The target is a PAS domain-containing protein from Alphaproteobacteria.

Target sequence: MLSRVQQESTVKKARLLQYWLSLSDDGLPDYRRFNALDIPDLLGDLAVVQVERPGPRFRFRLYGTRVADVRGKDLTGLCVGDPGVFSDDLNRIYLQGYQQVEASGEPVFKIVPYELQRNSVGNYHRLLLPFTDSVRGTGVCDVILLSFESVPLSKT

Starting minibinder: MMTKSELRAALRRHAREIKREMEENPEFAEELRELLELLIQFGGPDLFDEILEVLIEAFEKGIEAFKRGVRVLLAILREVEEAQRRRQQQ

A model of the two together, with the target as the first chain:
């Protein structure tokens, strides 16, 4: 049985997915349609990641306050996978997720066990949502929205 | 937020098309069945109702949005359930 905290986190991810689906027509939604006022209660858990080409490279453009609090720092402007951004193991795992989303054009959900994180009290639940960006106009996946929470496992 | 009565009514309105798609696409049928089983087995009634509302709203965009929603939500619940199972086996 899932704990209340796990269920609440799952509901947040499902509601964010619902929003993402509402913006989609026949493929990836355009990031220009994303409106923070549509989801004000979810914003603190979000980060916005720019896909930069060639590469691709994945740069944090906006980092929500609850994400920064869980991490202990704001990573805005840094690229996933660059030395020192995360531990070597986490850089590899996170980069794989962004690469998977960019290549497939489909949402990705991953749980990173807290045992891989030195100062975490819960598993990291990560939903990655791809967008295209018609203003910059080139790739299939140009922006990735990250929903990130530290979620304790159920005690028994 | 939809009541349970509103959810049932919405499901009845869409049932014929969903059943047709399940008949034409066995992989989708299995994904939907597994999603519902995981929600019943590991979720509470509140989580079940929330996920159903997400799916009903996806259906209003069309059957392909519904199928995509099912696939992603199933992937989420599989990952959550597997993480819980690994913890309990330690």
């Amino acid at each position: 049985m899932l704990s209340r905290v796990q269920q609440e986190s799952t509901v947040k991810k499902a509601r964010l997915l619902q929003y993402w689906l509402s913006l989609s027509d026949d493929g990836l939604p355009d990031y220009r349609r994303f409106n923070a006022l549509d989801i004000p209660d979810l914003l603190g858990d979000l980060a916005v990641v720019q896909v930069e080409r060639p590469g691709p490279r994945f740069r944090f453009r906006l980092y929500g306050t609850r994400v920064a609090d869980v991490r202990g720092k704001d990573l805005t402007g840094l690229c996933v996978g660059d030395p020192g951004v995360f531990s070597d193991d986490l850089n590899r795992i996170y980069l794989q997720g962004y690469q998977q989303v960019e290549a497939s054009g489909e949402p990705v959900f991953k749980i990173v066990p807290y045992e891989l994180q030195r100062n975490s009290v819960g598993n990291y639940h990560r939903l990655l949502l791809p967008f295209t960006d018609s203003v910059r106009g080139t790739g299939v996946c140009d922006v990735i929205l990250l929903s990130f929470e530290s979620v304790p496992l159920s005690k028994t | 937020m939809m009541t349970k009565s509103e959810l049932r009514a919405a499901l009845r309105r869409h049932a014929r098309e969903i059943k047709r798609e399940m008949e034409e696409n066995p992989e989708f049928a299995e994904e939907l069945r597994e999603l519902l089983e995981l929600l019943i087995q590991f979720g509470g009634p509140d989580l079940f109702d929330e996920i159903l509302e997400v799916l009903i709203e996806a259906f209003e965009k069309g059957i392909e949005a519904f199928k995509r929603g099912v696939r992603v939500l199933l992937a989420i619940l599989r990952e959550v359930e597997e993480a819980q199972r690994r913890r309990q086996q330690q």

All structures and binding outcomes here are computed, not measured.

What follows from changing the binder's K to Q at position 61? On helix 3, K61 rests against target S22, hydrogen-bonds to the backbones of S22 and S24, and forms a salt bridge with D25.

Result: Predicted affinity is lower than for the starting design, which remains the running best. The mutant cannot be placed reliably, but neutral glutamine plausibly suffers from losing the charge pairing.

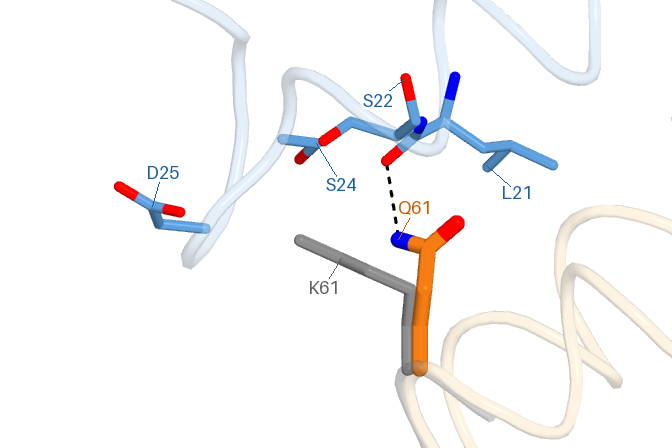
K to Q at position 61, with the old side chain gray, the new one orange, and target L21, S22, S24 and D25 blue. The close-ups each come from a single predicted structure, whose polar contacts are dashed; the text counts only contacts that most of the models share.

How does L to I at position 47 fare? L47, on helix 3, lies against target T10.

Result: The mutant is a poorer predicted binder. Its bound arrangement is uncertain, so contacts cannot explain why.

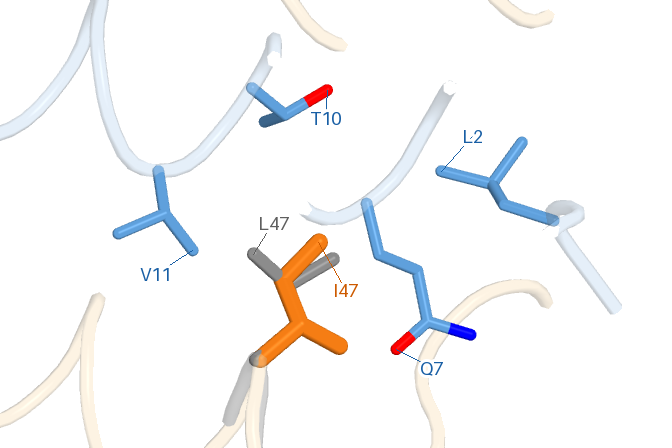
L to I at position 47, beside target Q7, T10 and V11.

What is the effect of I to W at position 76? On helix 4, I76 meets target F109.

Result: This is expected to be a much weaker binder. No dependable placement emerges, though tryptophan may simply be too bulky here.

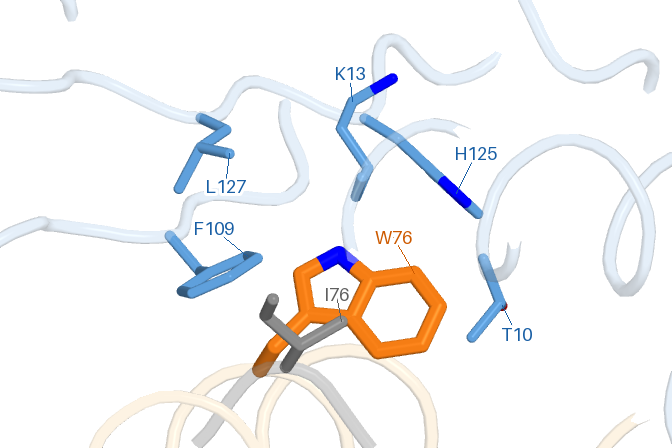
I to W at position 76, near target T10, K13, F109, H125 and L127.

What happens with R to E at position 87? Near the end of helix 4, R87 leans on target L153.

Result: The modelled interface improves, and this mutant becomes the running best. E87 keeps that contact and hydrogen-bonds to target N123 and S154, including the latter's backbone, while its own backbone bonds to target K155. A hydrogen-bond acceptor seems to suit this polar patch.

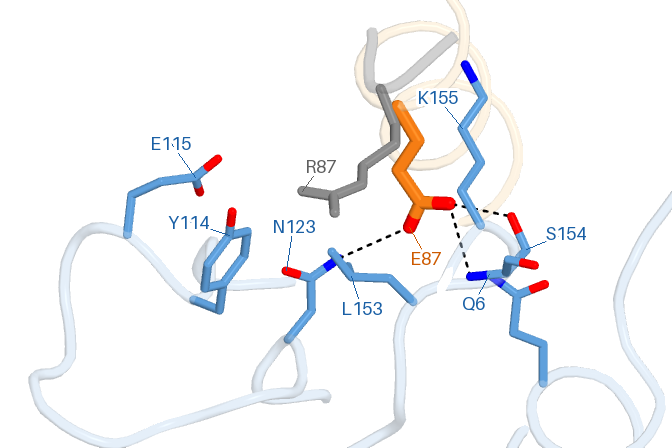
R to E at position 87, with target N123, L153, S154 and K155.

What comes of pairing E to Q at position 50 with Q to Y at position 84? E50, on helix 3, touches target V11 and forms a salt bridge with R15. Q84, on helix 4, hydrogen-bonds to the backbone of target M1.

Result: Predicted affinity is higher, and both substitutions are carried forward. Q50 still touches V11, with a hydrogen bond to R15 replacing the salt bridge. Y84 keeps the backbone bond and lies against target M1 and L2, while binder E87 trades target N123 for Q6. The ring's added packing may help, but neither substitution is tested alone.

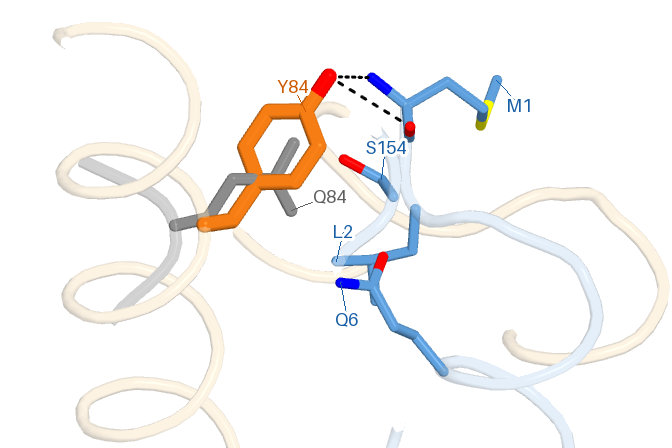
Q to Y at position 84, beside target M1, L2 and Q6.

How do V to H at position 54 and Q to F at position 90 fare together? V54, on helix 3, sits against target A14 and Q18. Q90, at the binder's tail, hydrogen-bonds to target E115.

Result: The modelled interface deteriorates sharply. H54 touches target A14 and R15, and F90 finds no lasting partner. Binder Q50 and E53 lose polar links to target R15, and E57 loses its bond to target Q18. Histidine may crowd helix 3, though the lost tail bond could also matter.

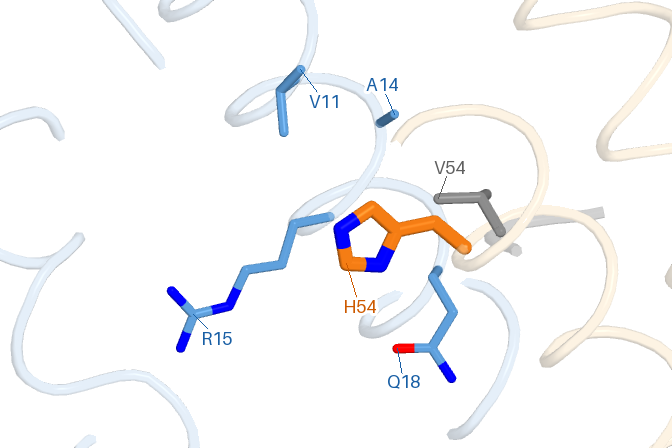
V to H at position 54, facing target V11, A14, R15 and Q18.

What does L to F at position 73 do? L73, on helix 4, nestles against target A14 and L17.

Result: Predicted affinity is far lower. No trustworthy bound structure is available, but a rigid ring may fit poorly against this target helix.

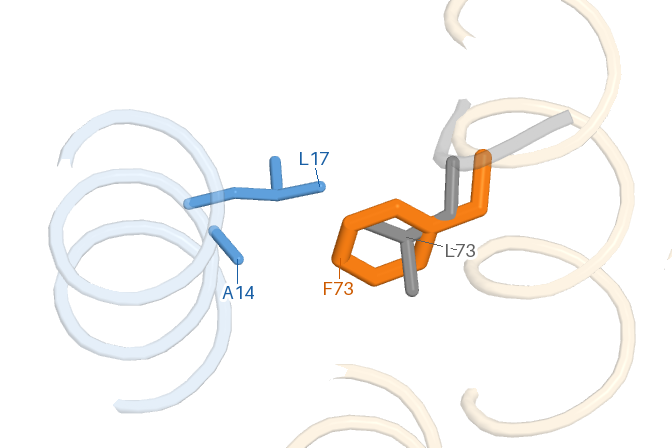
L to F at position 73, next to target A14 and L17.

How does L to I at position 47 behave in the present running best? Here L47 touches both Q7 and T10 of the target.

Result: The mutant is a much poorer predicted binder. I47 reaches only T10, and the hydrogen bonds from binder Q50 to target R15 and binder Q90 to target E115 disappear. Both attempts suggest that branching close to the backbone gives a less suitable shape here.

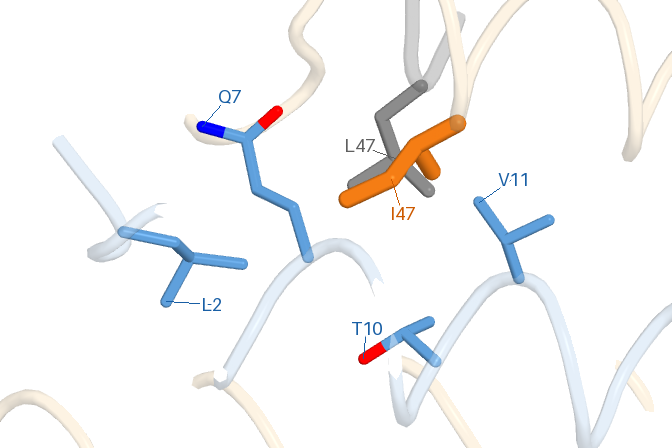
L to I at position 47, with target L2, Q7, T10 and V11.

What about E to R at position 87, the residue found there at the start? E87 now touches target L153 and hydrogen-bonds to Q6 and S154.

Result: The reversal is expected to give a weaker binder, so E87 stays. R87 retains only the L153 contact. Binder Y84 exchanges its bond to target M1 for bonds to N123 and H125, while binder Q50 and Q90 lose hydrogen bonds. This again suggests that the site prefers an acceptor.

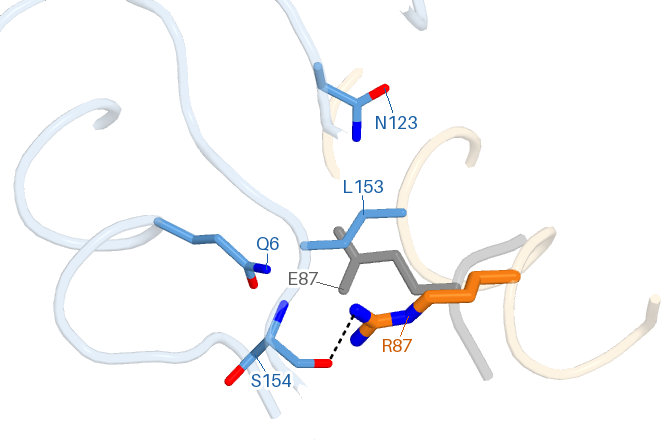
E to R at position 87, near target Q6, N123, L153 and S154.

What follows from A to E at position 83? On helix 4, the small A83 contacts target I111.

Result: This is a better predicted binder and the new running best. E83 still meets I111, and also lies against and hydrogen-bonds to target N123 and H125, with a further bond to Q6. Reaching this polar cluster apparently outweighs the hydrogen bonds that binder Q50 and E87 give up.

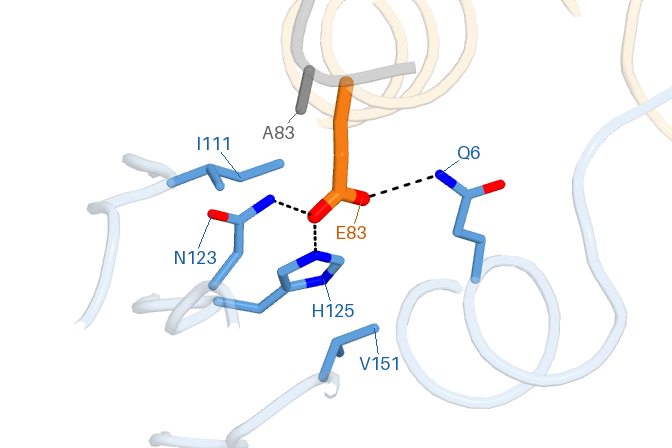
A to E at position 83, among target Q6, I111, N123 and H125.

How does E to N at position 83 compare? E83 spans target I111 and the polar Q6, N123 and H125.

Result: Predicted affinity is lower. N83 touches I111 but bonds only to N123, even as binder E87 regains bonds nearby. The shorter, neutral side chain seems unable to engage the whole cluster.

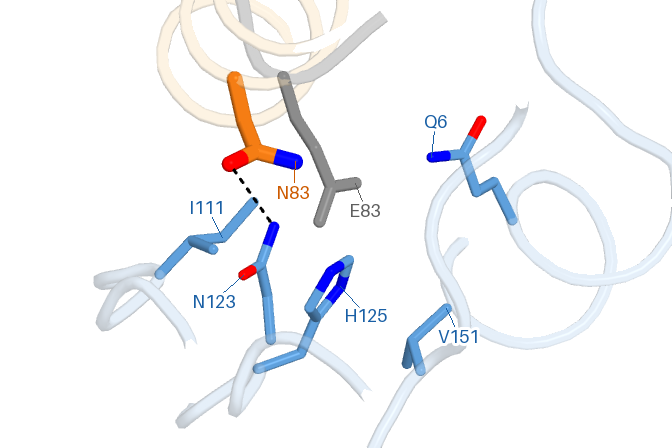
E to N at position 83, with target Q6, I111, N123 and H125.

What is the effect of E to S at position 79? E79, on helix 4, rests on target F109 and I111 and hydrogen-bonds to the I111 backbone.

Result: Predicted affinity is essentially unchanged, and the running best keeps E79. S79 touches both residues without the backbone bond, while binder E87 gains one to target S154. The lost bond may be dispensable, or offset by that gain.

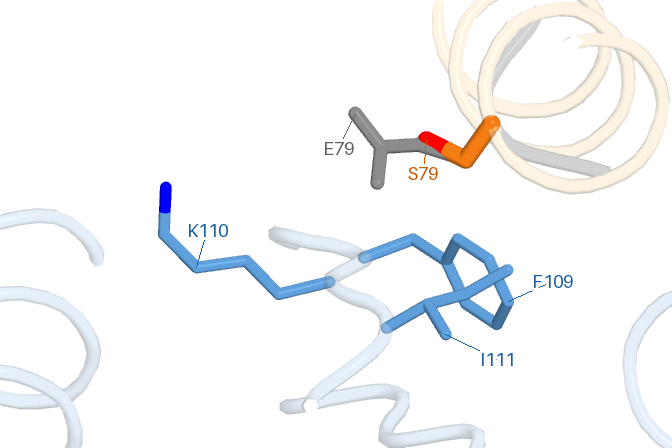
E to S at position 79, beside target F109, K110 and I111.

What happens with E to Q at position 83? The glutamate being replaced hydrogen-bonds to target Q6, N123 and H125 and touches I111.

Result: The modelled interface deteriorates. Q83 keeps only the I111 contact, although binder E79 gains a salt bridge with target K110. Since glutamine is about as long as glutamate, the charged carboxylate probably matters beyond mere reach.

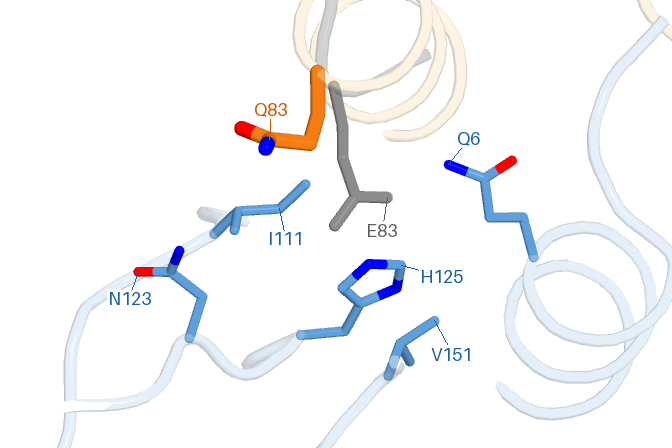
E to Q at position 83, facing target Q6, I111, N123 and H125.

What comes of combining L to Y at position 73 with L to I at position 77? On helix 4, L73 contacts target A14 and L17, while L77 only grazes target T10.

Result: A much weaker binder is expected. Y73 keeps both contacts and hydrogen-bonds to the A14 backbone, I77 remains marginal, and binder E79 loses its bond to target I111. Given the earlier phenylalanine mutant, the ring is the likelier cause, although this pair does not isolate it.

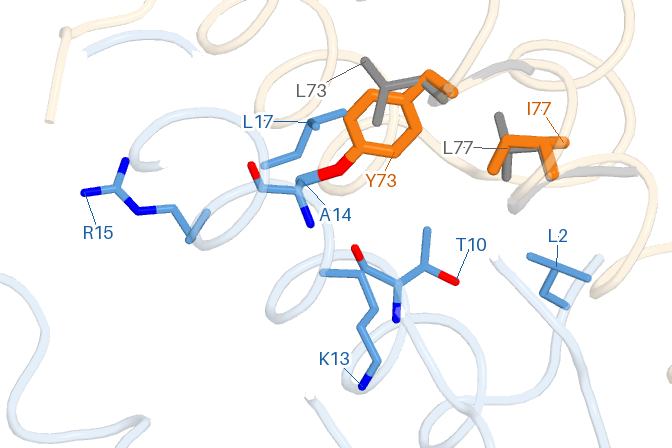
L to Y at position 73 and L to I at position 77, near target T10, A14 and L17.

How do A to L at position 65 and A to M at position 75 fare together? Both sit on helix 4, where A65 just brushes target L21 and A75 scarcely reaches target F109.

Result: The modelled interface improves, and both substitutions join the running best. L65 meets target S24, and M75 lies along target P107, V108 and F109. Binder K61 gains a bond to the target's L21 backbone but stops resting on S22. The longer nonpolar side chains probably cover surface that alanine leaves open, though their separate contributions are unknown.

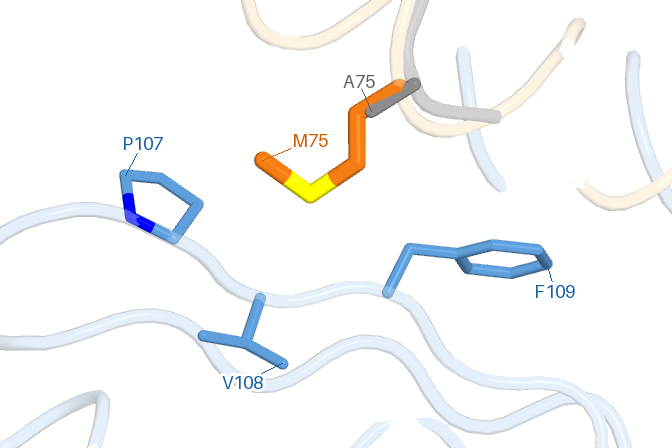
A to M at position 75, alongside target P107, V108 and F109.

The best design overall is expected to be a far stronger binder than the start. It carries E to Q at position 50, A to L at position 65, A to M at position 75, A to E at position 83, Q to Y at position 84 and R to E at position 87.

Final sequence: MMTKSELRAALRRHAREIKREMEENPEFAEELRELLELLIQFGGPDLFDQILEVLIEAFEKGIELFKRGVRVLLMILREVEEEYRREQQQ

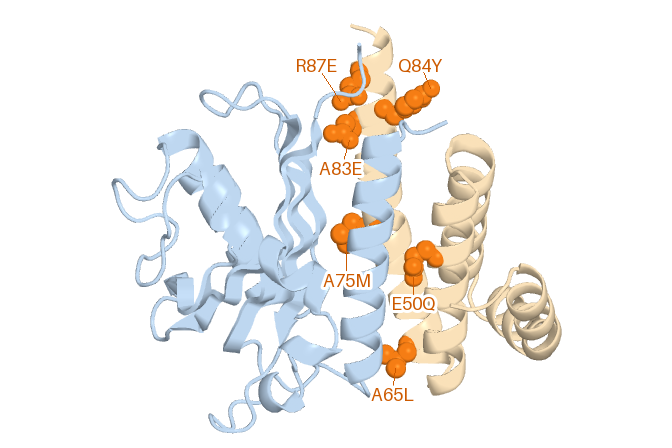
The whole final complex, with the target pale blue, the binder pale orange and side chains that differ from the start as orange spheres.

For this target, the predictions favor a closely fitted aliphatic core on binder helices 3 and 4: L47, L73 and probably V54 against the target helix spanning T10 to Q18, and I76 against target F109. Around that core they favor particular charged side chains: K61 beside target D25, E83 among target Q6, N123 and H125, and E87 near target S154. Larger packing residues at the edges, L65, M75 and Y84, also look useful, but like Q50 they are supported only as members of pairs. Position 79 accepts either glutamate or serine.

The predictions argue against aromatic rings at binder positions 73 and 76, isoleucine at 47, glutamine at 61, neutral amides in place of glutamate at 83, arginine at 87, and the combination of H54 with F90.